Design review of a nanobody against a Planctomycetota carbonic anhydrase

The target is a carbonic anhydrase from Planctomycetota, or possibly one domain of it: MSFCTAINCMDGRIQLLVIPFLQTRFKAEFVDCITEPGPVRVFDQTTDPAMLKSILTRIDISVNHHGSSQIAVCAHPDCSGNPVEDEVQKAQLKKATAFLKETYPAVTVAGFWIESNQQPQEYC

The starting nanobody, numbered sequentially rather than by an antibody scheme: QVQLVESVGGLVQPGDSLRLSCAASGPDVILMDEAWFRQVPGKEREFVSHITIADFTNYADSVEGRFTISRDSAKRTVYLQMNTLAPEDTAAYYCAASRKAPIDERLTSQYDSWGQGTLVTVSS

A model of the two together, with the target as the first chain:
Amino acid sequence: MSFCTAINCMDGRIQLLVIPFLQTRFKAEFVDCITEPGPVRVFDQTTDPAMLKSILTRIDISVNHHGSSQIAVCAHPDCSGNPVEDEVQKAQLKKATAFLKETYPAVTVAGFWIESNQQPQEYC
Amino acid sequence: QVQLVESVGGLVQPGDSLRLSCAASGPDVILMDEAWFRQVPGKEREFVSHITIADFTNYADSVEGRFTISRDSAKRTVYLQMNTLAPEDTAAYYCAASRKAPIDERLTSQYDSWGQGTLVTVSS
Repeated sequence: MSFCTAINCMDGRIQLLVIPFLQTRFKAEFVDCITEPGPVRVFDQTTDPAMLKSILTRIDISVNHHGSSQIAVCAHPDCSGNPVEDEVQKAQLKKATAFLKETYPAVTVAGFWIESNQQPQEYC
Repeated sequence: QVQLVESVGGLVQPGDSLRLSCAASGPDVILMDEAWFRQVPGKEREFVSHITIADFTNYADSVEGRFTISRDSAKRTVYLQMNTLAPEDTAAYYCAASRKAPIDERLTSQYDSWGQGTLVTVSS
């Protein structure tokens, strides 16, 4: 069995866009879904450390127990849990992706931007 | 800066048990991989045990089954329970931490914070 890790908004509108896309992009049979309302904001330095710990714990399970070697970080416009301008959210996406690349140097990490009703676009 | 402080070690008899603690202070201490190493004078520091953010553990062959690493996140403390101690366990014990998931947790170069060390002596 092969797994990848997806850190994504809980927004139901994008789940079926992200999951099949990542299965193909990462050639993974399963996608471990780690969701929060607007999770890229959590990697900003002003966020709640307990929430960041919770996300990192679930990533650790996906990487170290399931053997995921690829992590996707996802963001999308019109996010109620992160009501910032698109350019601000895109900057957060870059920062979250970079943080995870540094934290898991042996794992491939990519950031994806998902416009409404469109396939995810690799942004970073 | 992250600071790591080991508990006071001790002099024990063969077959005894001893529990070491490593108290961590500073920023982001709950987001770190932690480990125990030991050093006999004149030798390199050798790997003893490692614990991930999600509490997955591993051990050097020489201590597996006798030593247990654990974490109390609320106290920001990592423990090393050492059972069935033998004279060959005599060493200075060091706790170590890394903000990055180690590529090879057995290498001292993977850790960026270290305690001062504490001496454990098992009488012969």

All structures and binding outcomes here are computed, and none has been measured.

The first variant puts tyrosine in place of Ile30 and tryptophan in place of Leu31 in the binder's CDR1, and its predicted binding parallels that of the starting design. Tyr30 keeps the backbone hydrogen bond and packing with target Lys53 and also reaches Pro49. Trp31 still rests on target Leu52 and Leu56 but leaves Lys53. The larger rings appear to trade contacts for no net benefit, so the starting design remains the template, the best design so far, on which the next variant is built.

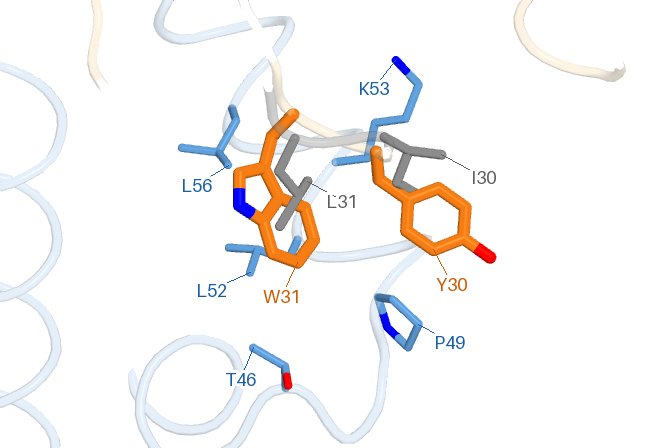
Tyr30 and Trp31 near target Pro49, Leu52, Lys53 and Leu56, with old side chains gray, new ones orange and target residues blue. The close-ups each come from a single predicted structure, whose polar contacts are dashed; a bond that most other predictions lack is treated as absent in the text.

With glycine in place of Ile30 and leucine in place of Ile53 in CDR2, predicted binding is much stronger. Gly30 has no lasting contact, while Leu53 settles against target Leu56 and Thr57, on a helix that isoleucine only grazed. Binder Leu31 loses target Lys53 and Leu56, but binder Met32 gains Thr103 and Tyr104, and binder Lys100 gains Thr103. Leucine's shape may seat the binder better, although neither mutation is tested alone. Both enter the template.

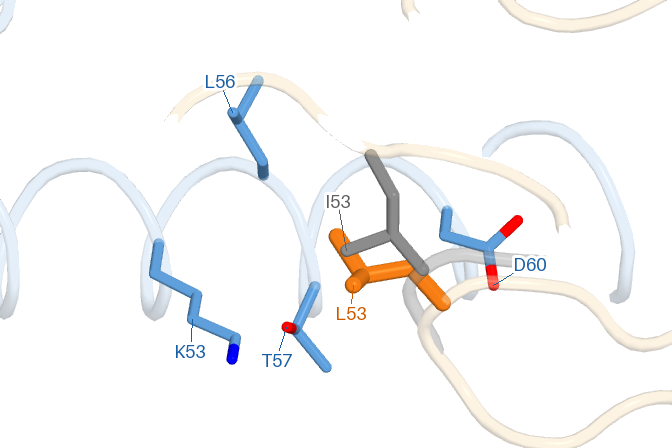
Leucine in place of Ile53, beside target Lys53, Leu56, Thr57 and Asp60.

For tyrosine in place of Ala101 in CDR3, the prediction is severely impaired binding. Alanine forms a backbone-to-backbone hydrogen bond with target Thr103 and lies against Tyr104. The variant cannot be placed reliably on the target, so there are no new contacts to examine. A rigid ring may not fit where the backbones run so close, and Ala101 stays.

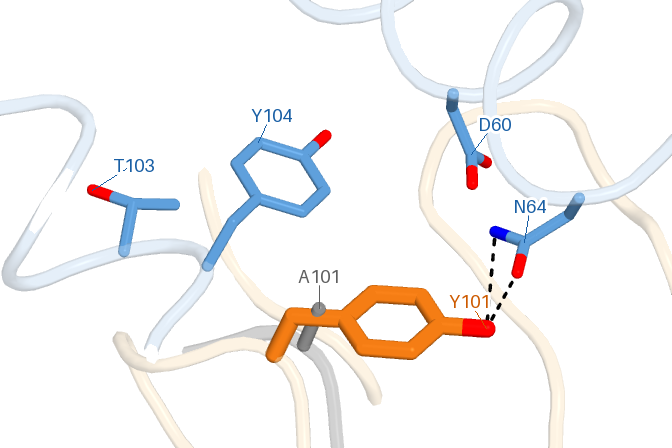
Tyrosine in place of Ala101, with target Asp60, Asn64, Thr103 and Tyr104.

Serine in place of Ala54, within the binder's CDR2, is predicted to favor binding. It keeps alanine's backbone hydrogen bond to target Asp60 and its packing against Asp60 and Ile61. Its hydroxyl adds hydrogen bonds to target Asp60 and His65, and its backbone now also bonds to His65. These polar gains seem to outweigh binder Phe56 leaving target Ile61 and binder Asp33 approaching the like charge of Asp60. Ser54 joins the template.

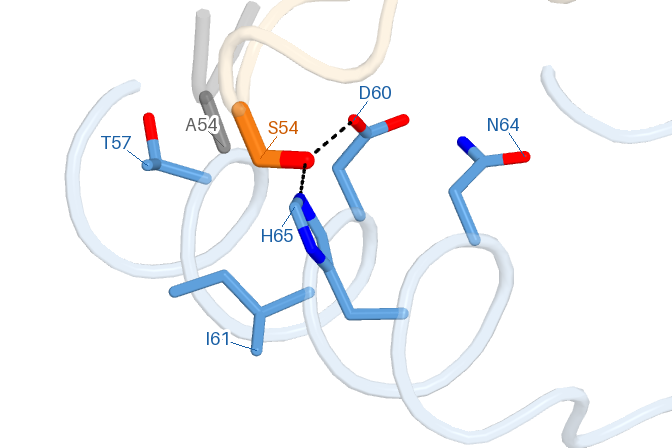
Serine in place of Ala54, among target Thr57, Asp60, Ile61, Asn64 and His65.

The variant with isoleucine in place of both Gly30 and Met32 outperforms the template in predicted binding. The restored Ile30 lies across target Leu52, Lys53 and Leu56, while Ile32 keeps methionine's contact with target Thr103 but not Tyr104. Binder Asp28 loses its salt bridge and packing with Lys53, and binder Val29 leaves Leu52. Covering the target's leucines plausibly repays those losses, but the credit cannot be divided between the mutations. Both are carried forward.

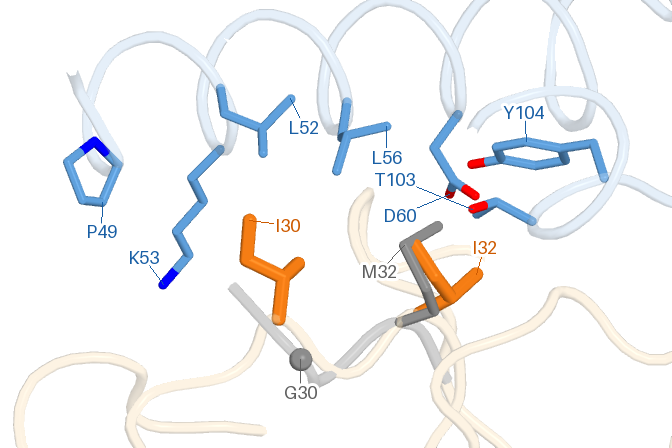
Isoleucine at binder positions 30 and 32, with target Leu52, Lys53, Leu56, Thr103 and Tyr104.

With tyrosine in place of Ser54, binding is expected to be weaker. The ring lies against target Thr57, Asp60 and Ile61, and the backbone bond to Asp60 survives, but serine's side-chain hydrogen bonds and its backbone bond to His65 disappear. So does the salt bridge from binder Lys100 to target Glu102. Added contacts from binder Leu53 and Phe56 apparently cannot make up for the loss of a well-placed hydroxyl, and the template keeps serine.

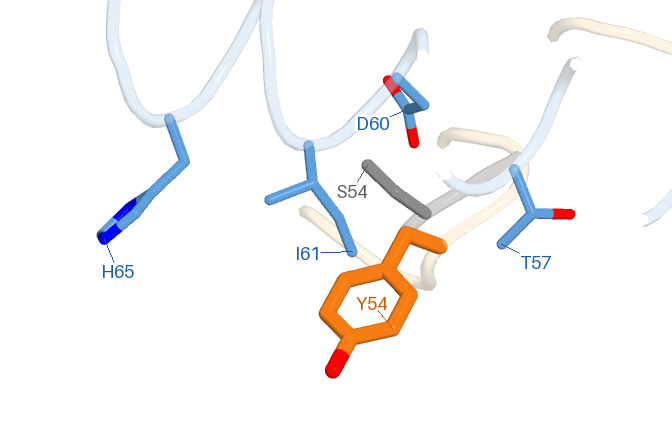
Tyrosine in place of Ser54, beside target Thr57, Asp60, Ile61 and His65.

For glutamine in place of Ile30 and histidine in place of Thr52 in CDR2, modelling gives greatly impaired binding. Gln30 holds target Lys53 and Leu56 but loses Leu52. His52 hydrogen-bonds to target Asp60, as threonine does, and also presses against Asp60 and Asn64, while the salt bridge from binder Lys100 is lost. Polarity on the leucine patch or crowding near Asp60 could be responsible. Neither mutation is kept.

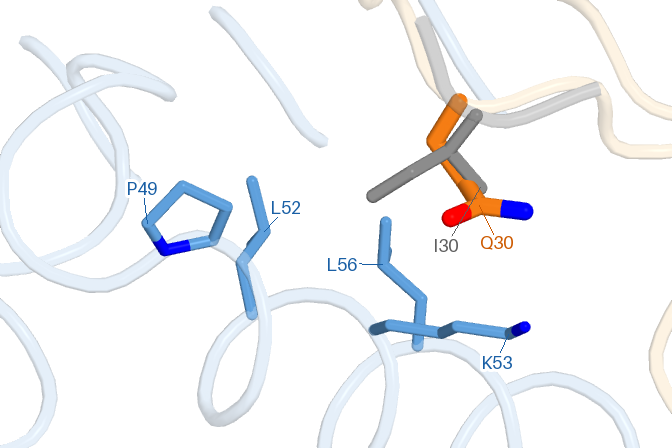
Glutamine in place of Ile30, near target Pro49, Leu52, Lys53 and Leu56.

Leucine in place of both Ile32 and Ala101 strongly disfavors binding in the prediction. Leu32 adds target Tyr104 to its contact with Thr103, and Leu101 keeps alanine's contacts with those same residues. The losses lie elsewhere: binder Ser54's backbone bond to target His65, binder Phe56's packing against Asn64, and binder Lys100's salt bridge. Leucines meeting at Tyr104 may nudge the binder out of position, though either mutation could be the main cause. The template is unchanged.

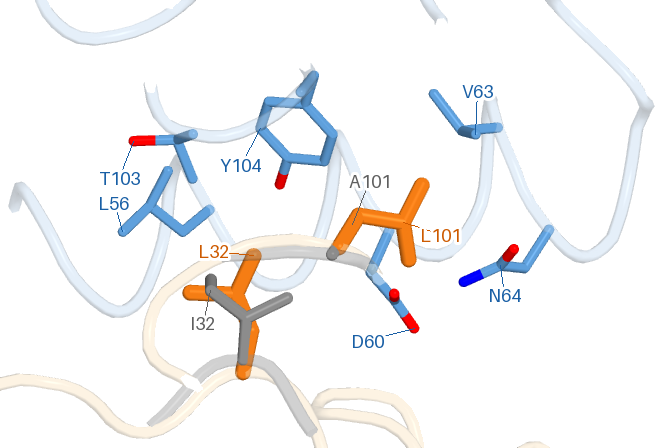
Leucine at binder positions 32 and 101, with target Leu56, Val63, Asn64, Thr103 and Tyr104.

The CDR3 variant with lysine in place of Arg99 and glutamate in place of Ile103 roughly matches the template's predicted binding. Lys99, like arginine, only brushes target Thr103. The new glutamate rests on target Ala106, where isoleucine rested on Pro105. These binder positions seem tolerant, at least of this pair, and the template stands.

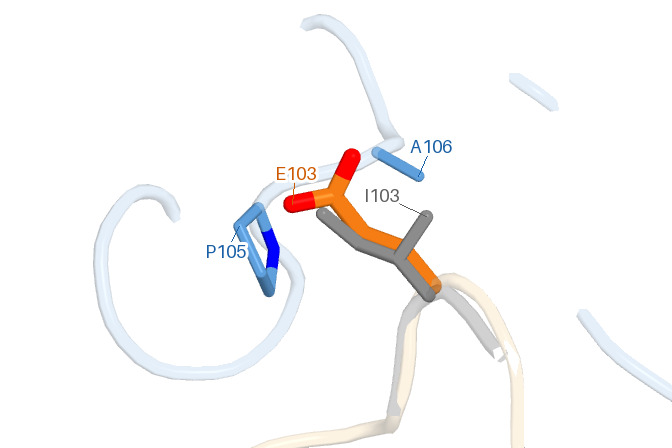
Glutamate in place of binder Ile103, beside target Pro105 and Ala106.

With methionine in place of Ala101, computed binding is about the same. Met101 preserves the backbone bond to target Thr103 and the contact with Tyr104, and extends to Val63. That gain may offset the loss of binder Ser54's backbone bond to His65 and of binder Lys100's salt bridge. Size alone is evidently not the limit here, and a flexible, unbranched chain may find room that tyrosine cannot. The template retains alanine.

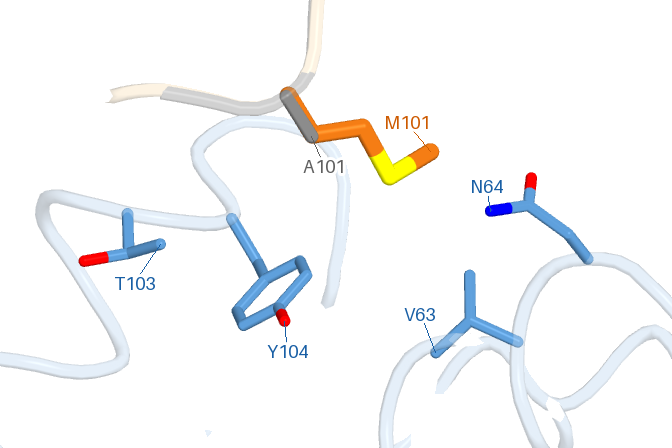
Methionine in place of Ala101, with target Val63, Asn64, Thr103 and Tyr104.

For leucine in place of Ser54, the calculation indicates sharply impaired binding. No dependable bound arrangement emerges, so the reason can only be inferred. Leucine's side chain cannot hydrogen-bond to target Asp60 or His65, and it brings nonpolar bulk to a site that appears to suit something small and polar. Serine stays.

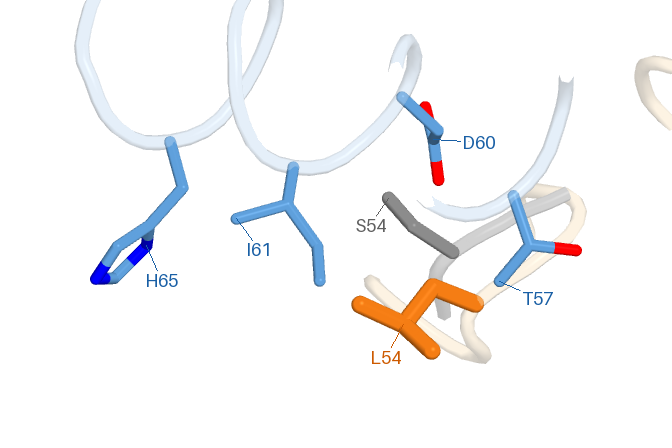
Leucine in place of Ser54, with target Thr57, Asp60, Ile61 and His65.

Tyrosine in place of Ile30, together with lysine in place of Thr52, is predicted to disfavor binding heavily. Tyr30 keeps target Leu56 but trades Leu52 and Lys53 for Phe99 and Gln45, hydrogen-bonding to the latter. Lys52 lies against target Asn64 and, despite its complementary charge, loses threonine's bond to Asp60. Binder Ser54, Phe56 and Ile103 also lose contacts. Tyr30 was tolerated in the first variant, which casts suspicion on lysine, but that was with a different template and partner mutation. Both changes are dropped.

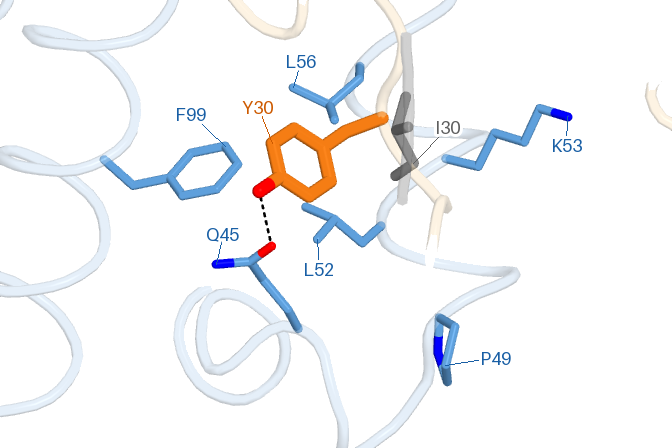
Tyrosine in place of Ile30, among target Gln45, Leu52, Lys53, Leu56 and Phe99.

The variant with glycine in place of Asp55 in CDR2 underperforms the template in modelled binding. Asp55 has no consistent target contact and Gly55 only skims target Asp60, so direct contacts do not explain the result. Neighboring Ser54 loses its backbone bond to target His65, which hints that glycine loosens the loop. Asp55 is retained.

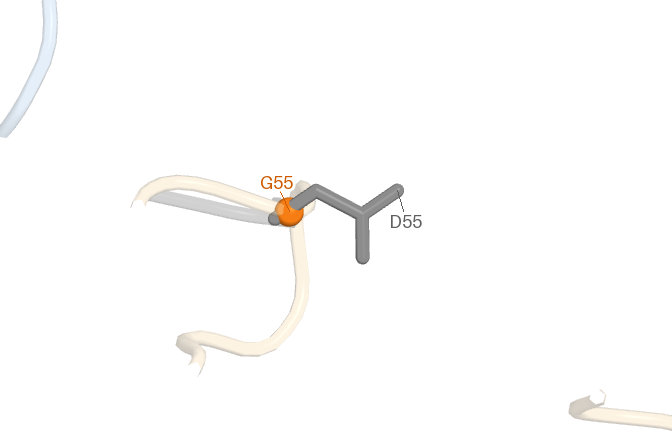
Glycine in place of Asp55, with no target residue close enough to be drawn.

With histidine in place of Ser54 and serine in place of Phe56, predicted binding is much weaker. His54 keeps the backbone bonds to target Asp60 and His65 and touches Thr57, Asp60 and Ile61, but the side-chain hydrogen bonds are gone. Ser56 scarcely reaches target Asn64 and His65, which the phenyl ring covered. Either loss could matter, and the template stays as it is.

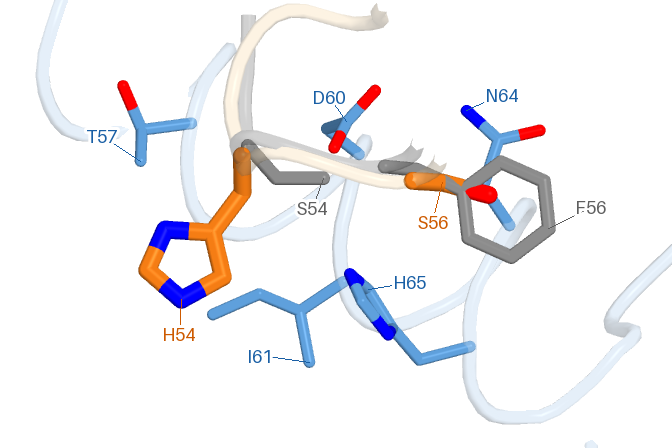
Histidine at binder position 54 and serine at 56, with target Asp60, Ile61, Asn64 and His65.

For arginine in place of Ser54 and isoleucine in place of Phe56, the prediction is badly impaired binding. The variant finds no trustworthy position on the target. Arginine could in principle pair with target Asp60 but is probably too long for serine's site, and isoleucine lacks the flat ring that lay on target Asn64 and His65. Their effects cannot be separated, and neither is adopted.

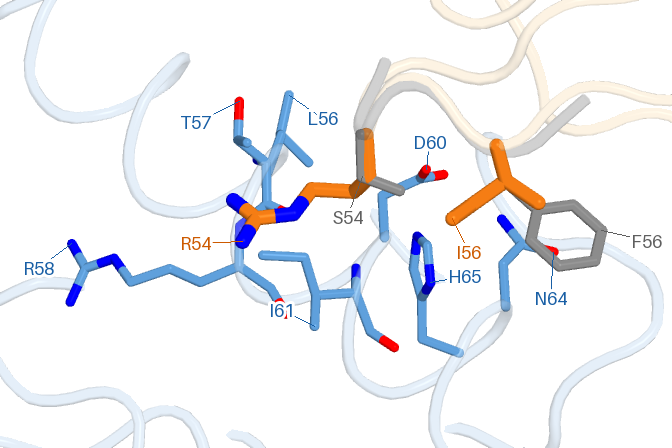
Arg54 and Ile56 in the variant laid onto the template's pose, near target Thr57, Asp60, Ile61, Asn64 and His65.

The best design overall has isoleucine in place of Met32, leucine in place of Ile53 and serine in place of Ala54, with the original Ile30 restored. Its interface is modelled with confidence, and its predicted binding is far better than that of the start.

Its sequence: QVQLVESVGGLVQPGDSLRLSCAASGPDVILIDEAWFRQVPGKEREFVSHITLSDFTNYADSVEGRFTISRDSAKRTVYLQMNTLAPEDTAAYYCAASRKAPIDERLTSQYDSWGQGTLVTVSS

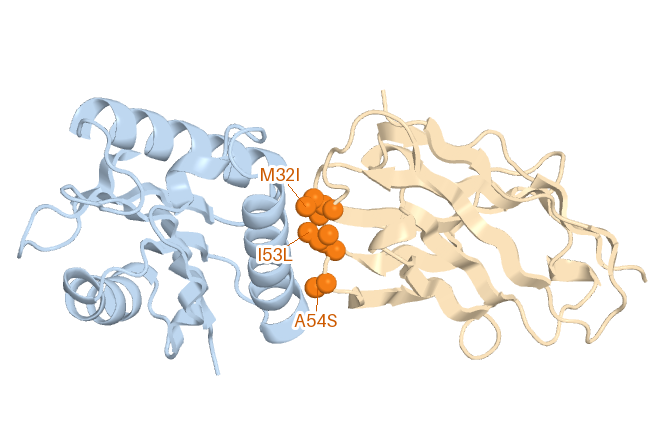
The final complex, with the target pale blue, the binder pale orange and the side chains that differ from the start as orange spheres.

The predictions favor a binder whose CDR2 fits closely around target Asp60 and His65. The clearest preference is for a small hydrogen-bonding side chain at binder position 54, where serine beats alanine and every variant with a larger residue fares worse than serine. Around it, binder Thr52 offers a hydroxyl to Asp60, Leu53 gives aliphatic packing against target Leu56 and Thr57, and Phe56 lays a ring on target Asn64 and His65. In CDR1, hydrophobic Ile30 covers target Leu52, Lys53 and Leu56, and Ile32 meets target Thr103. The evidence for these supporting positions comes only from paired mutations. In CDR3, Ala101 pairs its backbone with target Thr103, with methionine an acceptable alternative, while binder Lys100's salt bridge to Glu102 and binder Ile103's contact with Pro105 appear replaceable.

The predictions argue against bulk at binder position 54, glycine at 55 and tyrosine at 101. Less certainly, they also argue against histidine or lysine at 52, glutamine at 30, removing the ring at 56, and leucine at both 32 and 101.